Client: Which surface of the target, the mycobacterial lipoprotein LpqN, does this minibinder cover?

Target sequence: MDSRTVRRRVLAATAVLAATLVPSCTRVVDDARAVAAVPGAPFGSYASADACTPVDSELADVPPPRGAAADIEPVLRIPRPEGWKRVTALDSGAIRYVMRNEGLATGGITPTAVVTLESHRGELSPREFFADQRRQVMQLGVTDLTLTDTTLCGLPAVRGHYMSPLLGTAAPRRADLLSAVMVSEGTTYGVAVTVQSADERDPEYQRDSAQILDGFQMLPPGSR

Starting binder: MLDESELERLRRLKPGEELVLPRDNDYTITARATSVKDGRRRYLLHVETKDGNPFTVIVRIEV

In silico complex, binder last:
């Protein structure tokens, strides 16, 4: 008479069924994710600092160009891991921030992170902006392009990588890319953060590039 | 920084052409351009600095 053995099996099955009854919480999570995927404002997708991904690296300001109307552009901040140093000689209207890590240099190539900002008068949808970006990046001869839809501080974004083409004497190298789009005051702003290395399999490079790209911030004008 | 003469040369660059912009401040830019669509064009820039730390970047320049 082994009724105790049968009771243990029944109790174990009951516990498994109780765990499976938690699907109602999954449905609520799915609804929350659907709401979070909807752009926040009509034609004005505004980021929130609370939606940015925290990372362990110190955040550096990405300044506007000198003499620019900085109060109308998005606020940009970049994680700066240990060993990455600011380079200002190439700062311009398009190239807003350059830093590199000489401690990770390989074969005369220093890992480099570059922030670019573009603007377009009018309000482009994120679909239009990223479709145009992909088409033009392909025209430049990149290979192995992979881009995945994501968010940055609640903004529409893409994340991925490509191999740069041969250009003059420049050898191909891997570029890791994050790009996001914000509409503000009738202008569409596109940011791109590009991190590159000749040795993309270096664990320190992978860790640093992930922090830079995960923790990058694009926030509404005035969030200073 | 790109000056107005350099920007004008970039604006005239045809797709598939490469342009080399030597600079007085000891860096070189090699550029390739896309076609123009809806008044927009992108450039792939290879930047070689005096200290030998080259990089590439994709920028949009108004045409």
């Amino acid at each position: 008479m082994d009724s105790r053995t049968v009771r243990r099996r029944v109790l174990a099955a009951t516990a498994v069924l109780a765990a499976t009854l938690v699907p109602s919480c999954t449905r609520v999570v799915d609804d929350a994710r659907a709401v979070a995927a909807v752009p926040g404002a009509p034609f004005g997708s505004y980021a929130s600092a609370d939606a940015c991904t925290p990372v362990d690296s110190e955040l550096a300001d990405v300044p506007p160009p000198r003499g620019a109307a900085a109060d109308i552009e998005p606020v940009l901040r970049i994680p700066r891991p240990e060993g990455w140093k600011r380079v200002t000689a190439l700062d311009s209207g398009a190239i807003r921030y350059v830093m590199r890590n000489e401690g990770l240099a390989t074969g005369g190539i220093t890992p480099t992170a570059v922030v670019t900002l573009e603007s377009h008068r009018g309000e482009l949808s994120p679909r239009e902006f990223f479709a145009d970006q992909r088409r033009q990046v392909m025209q430049l001869g990149v290979t192995d392009l992979t881009l995945t839809d994501t968010t940055l501080c609640g903004l529409p974004a893409v994340r991925g990588h490509y191999m740069s083409p041969l250009l003059g004497t420049a050898a191909p190298r891997r570029a890791d890319l994050l790009s996001a789009v914000m509409v503000s005051e009738g202008t569409t702003y596109g940011v791109a953060v590009t991190v590159q290395s000749a040795d993309e399999r270096d664990p320190e490079y992978q860790r640093d590039s992930a922090q830079i790209l995960d923790g990058f911030q694009m926030l509404p004008p005035g969030s200073r | 920084m790109l000056d107005e003469s350099e920007l004008e040369r970039l604006r005239r660059l045809k797709p598939g052409e490469e342009l080399v912009l030597p600079r007085d401040n000891d860096y070189t830019i090699t550029a390739r351009a896309t076609s123009v669509k809806d008044g927009r064009r992108r450039y792939l820039l290879h930047v070689e600095t005096k200290d030998g730390n080259p990089f590439t970047v994709i920028v949009r320049i108004e045409v």

Consultant: It lies across several strands, a helix and neighbouring loops, where hydrophobic patches are bordered by charged residues. All structures and binding effects here are computed, not measured. Positions up to 63 are the binder's, and every higher number I mention is the target's.

Client: What happens with E to K at position 18 and R to H at position 42?

Consultant: E18, in a loop, touches L167 and hydrogen-bonds to the G168 backbone, while R42, in the third strand, forms salt bridges with E118 and D132. Predicted binding is stronger, and this variant becomes the working design. K18 has no lasting contact, H42 rests on Q136 and L140, and the binder's N-terminus gains a backbone hydrogen bond to T88. Those salt bridges seem dispensable, though neither mutation can be credited alone.

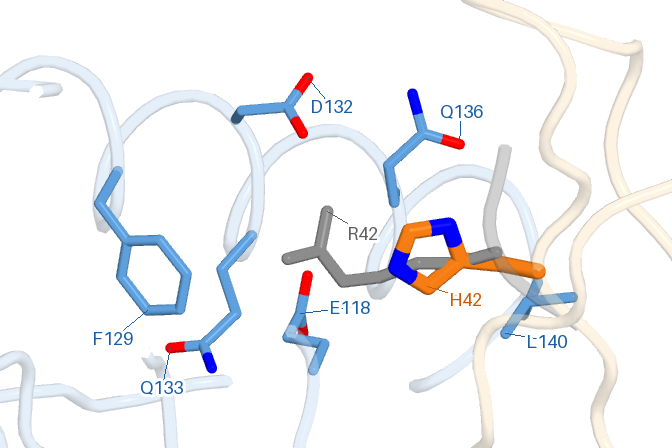
R to H at position 42 near target E118, D132, Q136 and L140, with the old side chain gray, the new one orange and target residues blue. The close-ups each come from a single predicted structure, whose polar contacts are dashed; the text counts only contacts that most of the models share.

Client: How about H to Y at position 46 with P to K at position 54?

Consultant: H46, in the third strand, contacts L167, and P54, in the fourth, contacts I109. Predicted binding is about the same, so the working design stays. Y46 adds A170 and K54 still meets I109, so both probably preserve the existing packing.

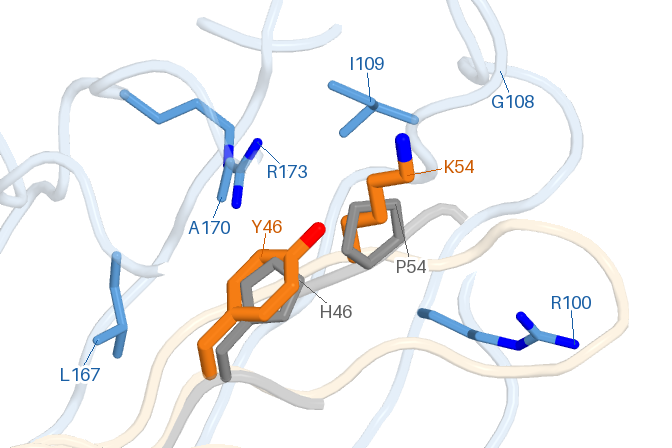
P to K at position 54 and H to Y at position 46, with target I109, L167 and A170.

Client: And L to A at position 2, A to M at position 33 and F to N at position 55?

Consultant: L2 lies against L90 and S92, A33 grazes L140, and F55 nestles among L90, V98, R100 and T112. Predicted binding is far weaker, with no reliable placement of the binder. Stripping two hydrophobic side chains from around L90 is a plausible cause, but M33 may contribute.

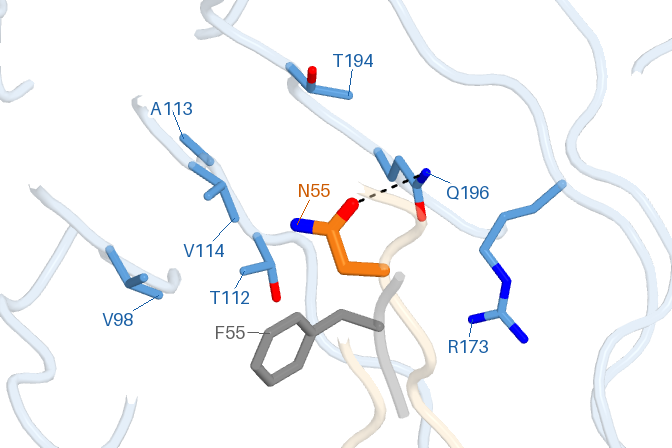
F to N at position 55, with target V98, T112 and V114.

Client: What about L to K at position 2 with Y to D at position 43?

Consultant: Besides its packing, L2 makes a backbone hydrogen bond with D91. Y43, in the third strand, only brushes L140. This variant is predicted to bind far more weakly, and its position on the target is uncertain. Lysine may suit L90 poorly, or aspartate, a poor strand former, may unsettle the binder's fold.

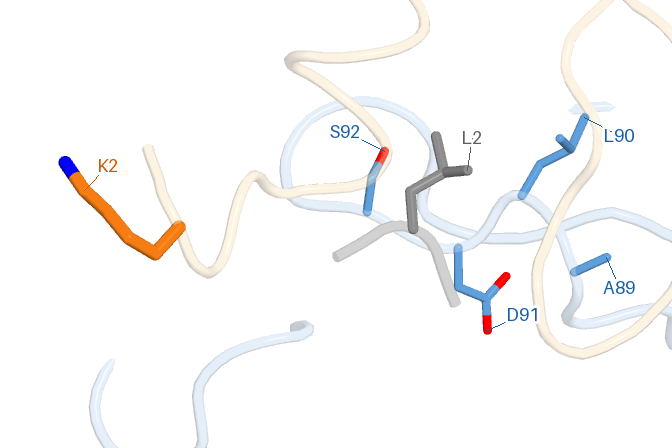
L to K at position 2, laid onto the earlier design's pose, with target L90, D91 and S92.

Client: Suppose we take H to I at position 42 and P to Y at position 54?

Consultant: H42 sits against Q136 and L140, and P54 against I109. The pair makes predicted binding far weaker. I42 keeps the same partners and Y54 adds A170 and hydrogen bonds to R173, while the binder's R32 loses its packing on L140 and P165. The contacts don't readily explain so large a drop.

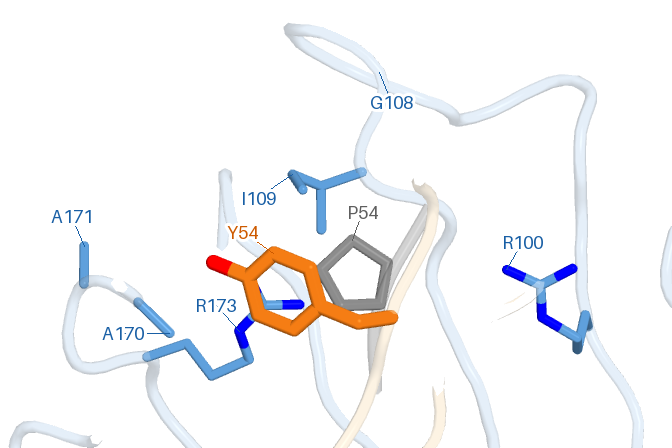
P to Y at position 54, with target I109, A170 and R173.

Client: What comes of L to R at position 44 and V to I at position 59?

Consultant: L44, in the third strand, meets L140 and P165. V59, in the fourth, meets A94, I95 and T116. Predicted binding is much weaker, and no dependable complex emerges. I suspect the arginine, which would put a charge into a hydrophobic patch, though the isoleucine isn't tested separately.

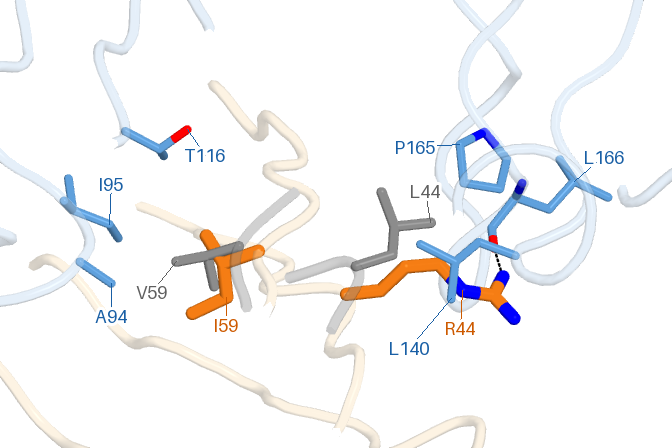
V to I at position 59 and L to R at position 44, with target A94, I95, L140 and P165.

Client: Consider S to P at position 35, N to D at position 53 and T to F at position 56.

Consultant: S35, in a loop, skims Q139. In the fourth strand, N53 hydrogen-bonds to R100 and T110, and T56 to Q196. Together they give stronger predicted binding, and all three enter the working design. D53 forms a salt bridge with R100. F56 keeps the backbone bond to Q196 and settles among Y162, S164, L167 and A175, while P35 stays peripheral. Charge pairing and extra buried surface could both help.

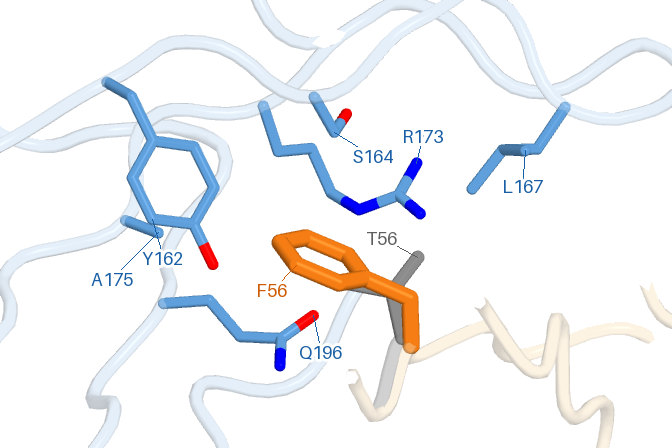
T to F at position 56, with target Y162, S164, L167, A175 and Q196.

Client: How do R to M at position 40 and V to M at position 59 fare?

Consultant: R40, in the third strand, packs and hydrogen-bonds with H120, and V59 covers A94, I95 and T116. Predicted binding is essentially unchanged, so neither is kept. M40 just grazes S119, and M59 retains A94 and I95, suggesting that the H120 bond matters little and that position 59 can take another hydrophobic residue.

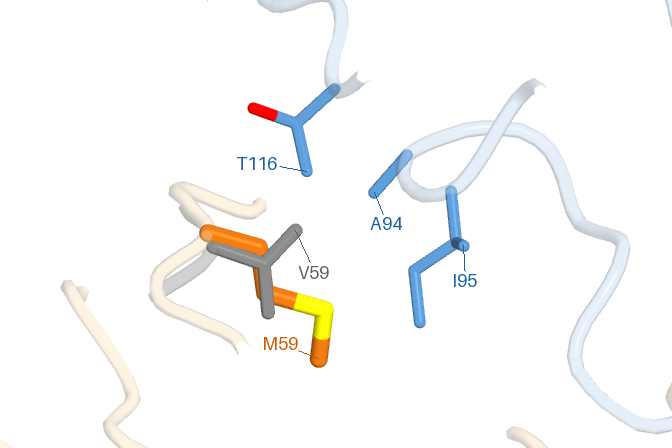
V to M at position 59, with target A94, I95 and T116.

Client: And H to I at position 46 with R to L at position 60?

Consultant: H46 touches L167, while R60, in the fourth strand, has a salt bridge with E118 and a hydrogen bond to the S119 backbone. Predicted binding holds level, leaving the working design as it is. I46 still touches L167 and L60 leans on E118, so packing may be enough there, perhaps helped by a new hydrogen bond from the binder's H42 to E118.

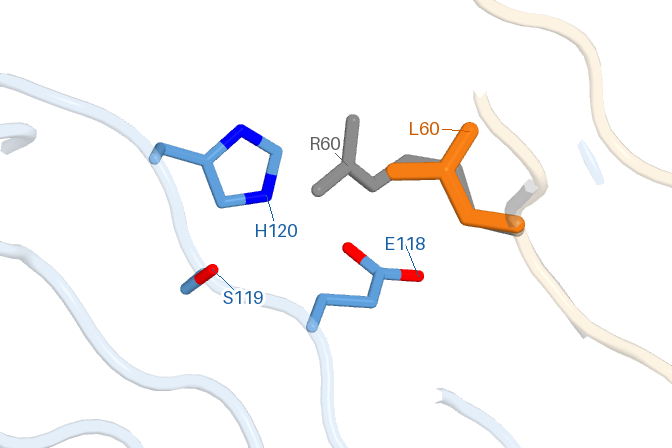
R to L at position 60, with target E118, S119 and H120.

Client: What of Y to F at position 43 and D to N at position 53?

Consultant: Y43 hardly reaches L140, and D53 pairs with R100 and hydrogen-bonds to T110. There is no real change in predicted binding, and the variant is set aside. F43 remains marginal. N53 gives up the salt bridge but hydrogen-bonds to R100 and T110, so the charge appears optional.

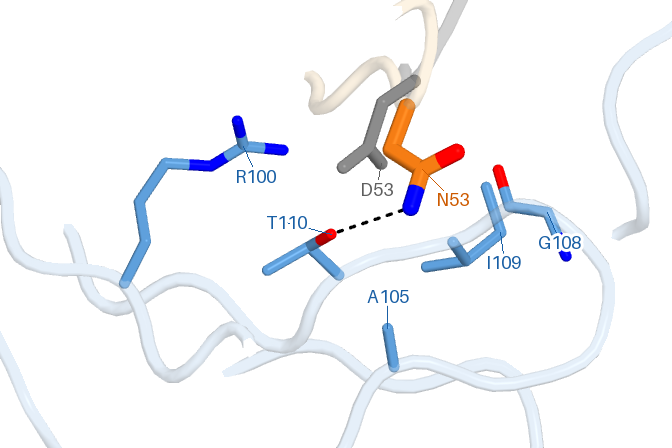
D to N at position 53, with target R100, G108 and T110.

Client: What if Y to F at position 43 comes with R to A at position 40?

Consultant: Y43 again has only its light touch on L140, and R40 its bond to H120. Predicted binding comes out stronger, and both mutations are carried forward. A40 has no steady partner, F43 still just brushes L140, and the binder's R60 loses its salt bridge with E118. Nothing in these contacts accounts for the gain.

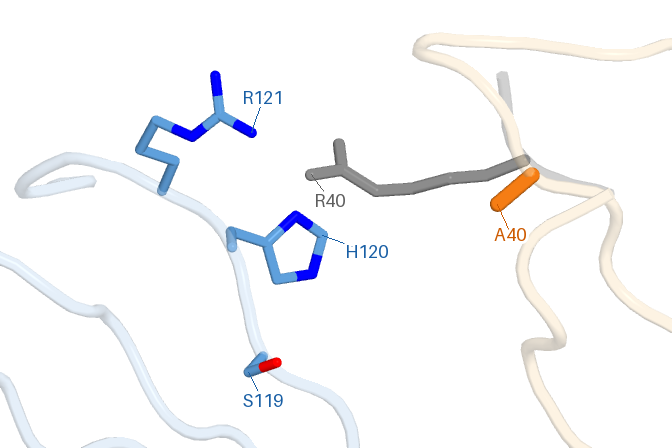
R to A at position 40, with target S119, H120 and R121.

Client: How about G to R at position 52 and R to G at position 60?

Consultant: G52 sits at the fringe near G108, while R60 lies along E118 and H120 and bonds to the S119 backbone. This weakens predicted binding. Neither R52 nor G60 makes much contact. Since leucine was tolerated at 60, lost packing or a floppier strand is likelier than lost charge, though replacing G52 could also strain the backbone.

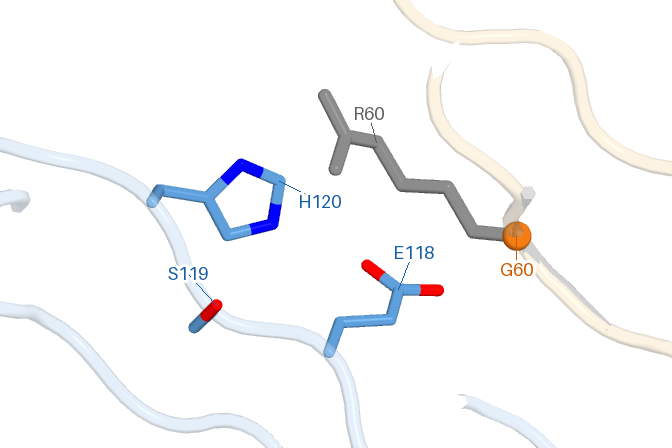
R to G at position 60, with target E118, S119 and H120.

Client: What about restoring two starting residues, H to R at position 42 and F to T at position 56?

Consultant: H42 rests on Q136, and F56 fills the site by Y162 and L167. Predicted binding stays about the same, and the working design stands. R42 regains its salt bridge with E118, and T56 hydrogen-bonds to Q196. Either the two effects offset each other, or neither residue was decisive in the earlier gains.

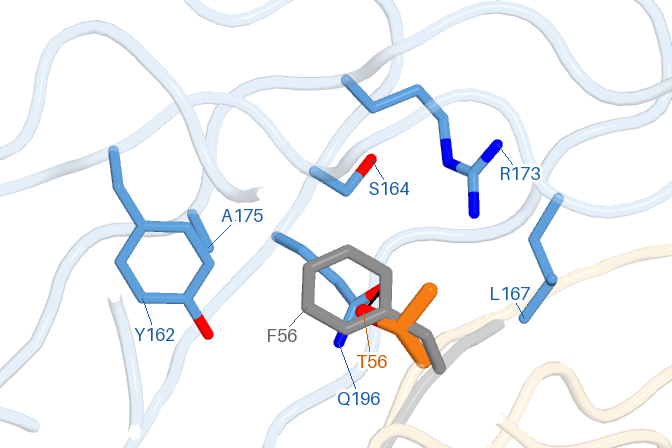
F to T at position 56, with target Y162, L167 and Q196.

Client: And L to I at position 44 with D to L at position 53?

Consultant: L44 contacts L140, P165 and L167, and D53 engages R100, I109 and T110. Predicted binding is comparable, so neither is adopted. I44 keeps all of leucine's partners, as suits a similar aliphatic chain. L53 lies on G108 and I109 and keeps a backbone bond to R100, again suggesting that the salt bridge is optional.

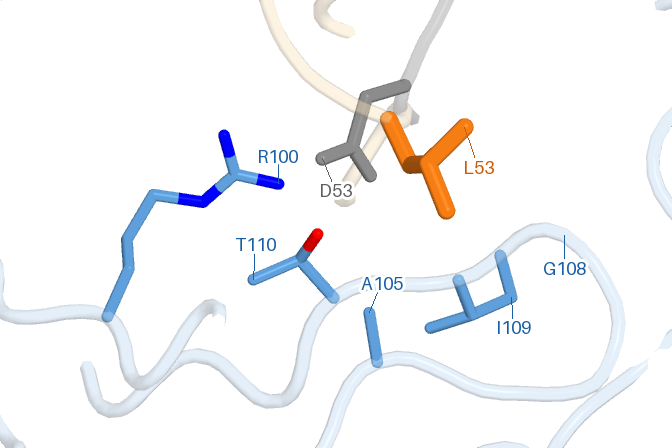
D to L at position 53, with target R100, G108, I109 and T110.

Client: What follows from Y to Q at position 27 and R to H at position 60?

Consultant: Y27, in the second strand, covers V87, A89 and L90, and R60 lies on E118 and H120. The result is far weaker predicted binding. H60 keeps that packing but not the S119 bond, and Q27 scarcely reaches A89 and L90. Losing the aromatic cover on this hydrophobic loop seems the likelier cause, though it isn't isolated.

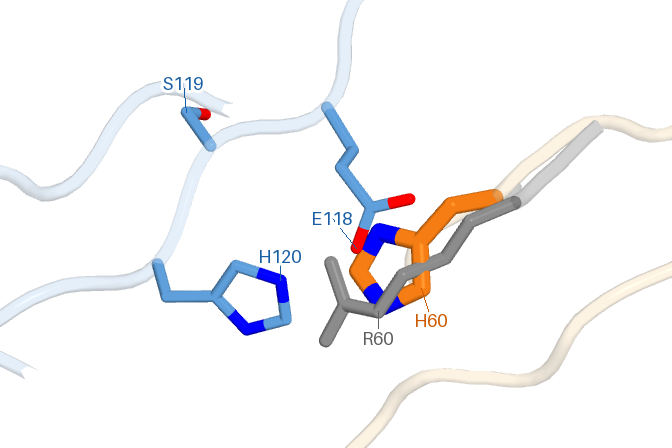
R to H at position 60, with target E118, S119 and H120.

Client: And F to L at position 43 with L to Y at position 44?

Consultant: F43 is at the edge of L140, and L44 sits among L140, P165 and L167. Predicted binding is weaker. L43 stays marginal, while Y44 trades L167 for S164, and the binder's F56 also loses L167. Tyrosine may be too bulky here, or position 43 may need its ring for the fold.

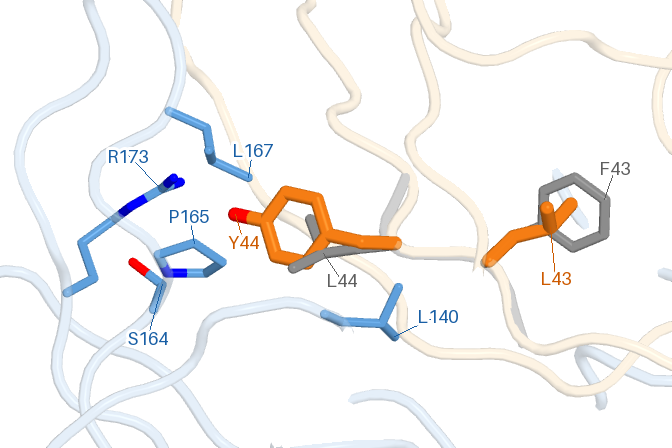
L to Y at position 44 and F to L at position 43, with target L140, S164, P165 and L167.

Client: Which design is best overall?

Consultant: The working design carrying K18, P35, A40, H42, F43, D53 and F56. Its predicted binding is far stronger than the starting binder's, with a confidently modelled interface.

Final binder: MLDESELERLRRLKPGEKLVLPRDNDYTITARATPVKDGARHFLLHVETKDGDPFFVIVRIEV

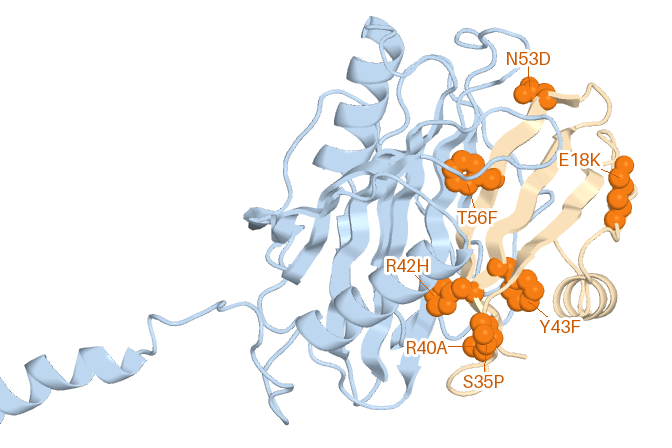
The final complex, with the target pale blue, the binder pale orange and side chains that differ from the start as orange spheres.

Client: So what does this target want from a binder?

Consultant: The predictions favor hydrophobic cover on two patches. Around the target's L90, that means the binder's L2, Y27 and F55. Around L140, P165 and L167, it means leucine or isoleucine at 44, with I58 also on L140. The fourth strand runs between them, with a backbone bond from position 56 to Q196 and valine or methionine at 59 against A94 and I95. Position 56 accepts phenylalanine or threonine, 60 takes arginine or leucine, and 46 and 53 are permissive. Alanine at 40 with phenylalanine at 43 is favored, and individual salt bridges appear expendable.

Since the mutations came in groups, the cautions are inferences: avoid small or polar replacements around L90, arginine or tyrosine at 44, aspartate at 43, glycine at 60, and isoleucine at 42 combined with tyrosine at 54.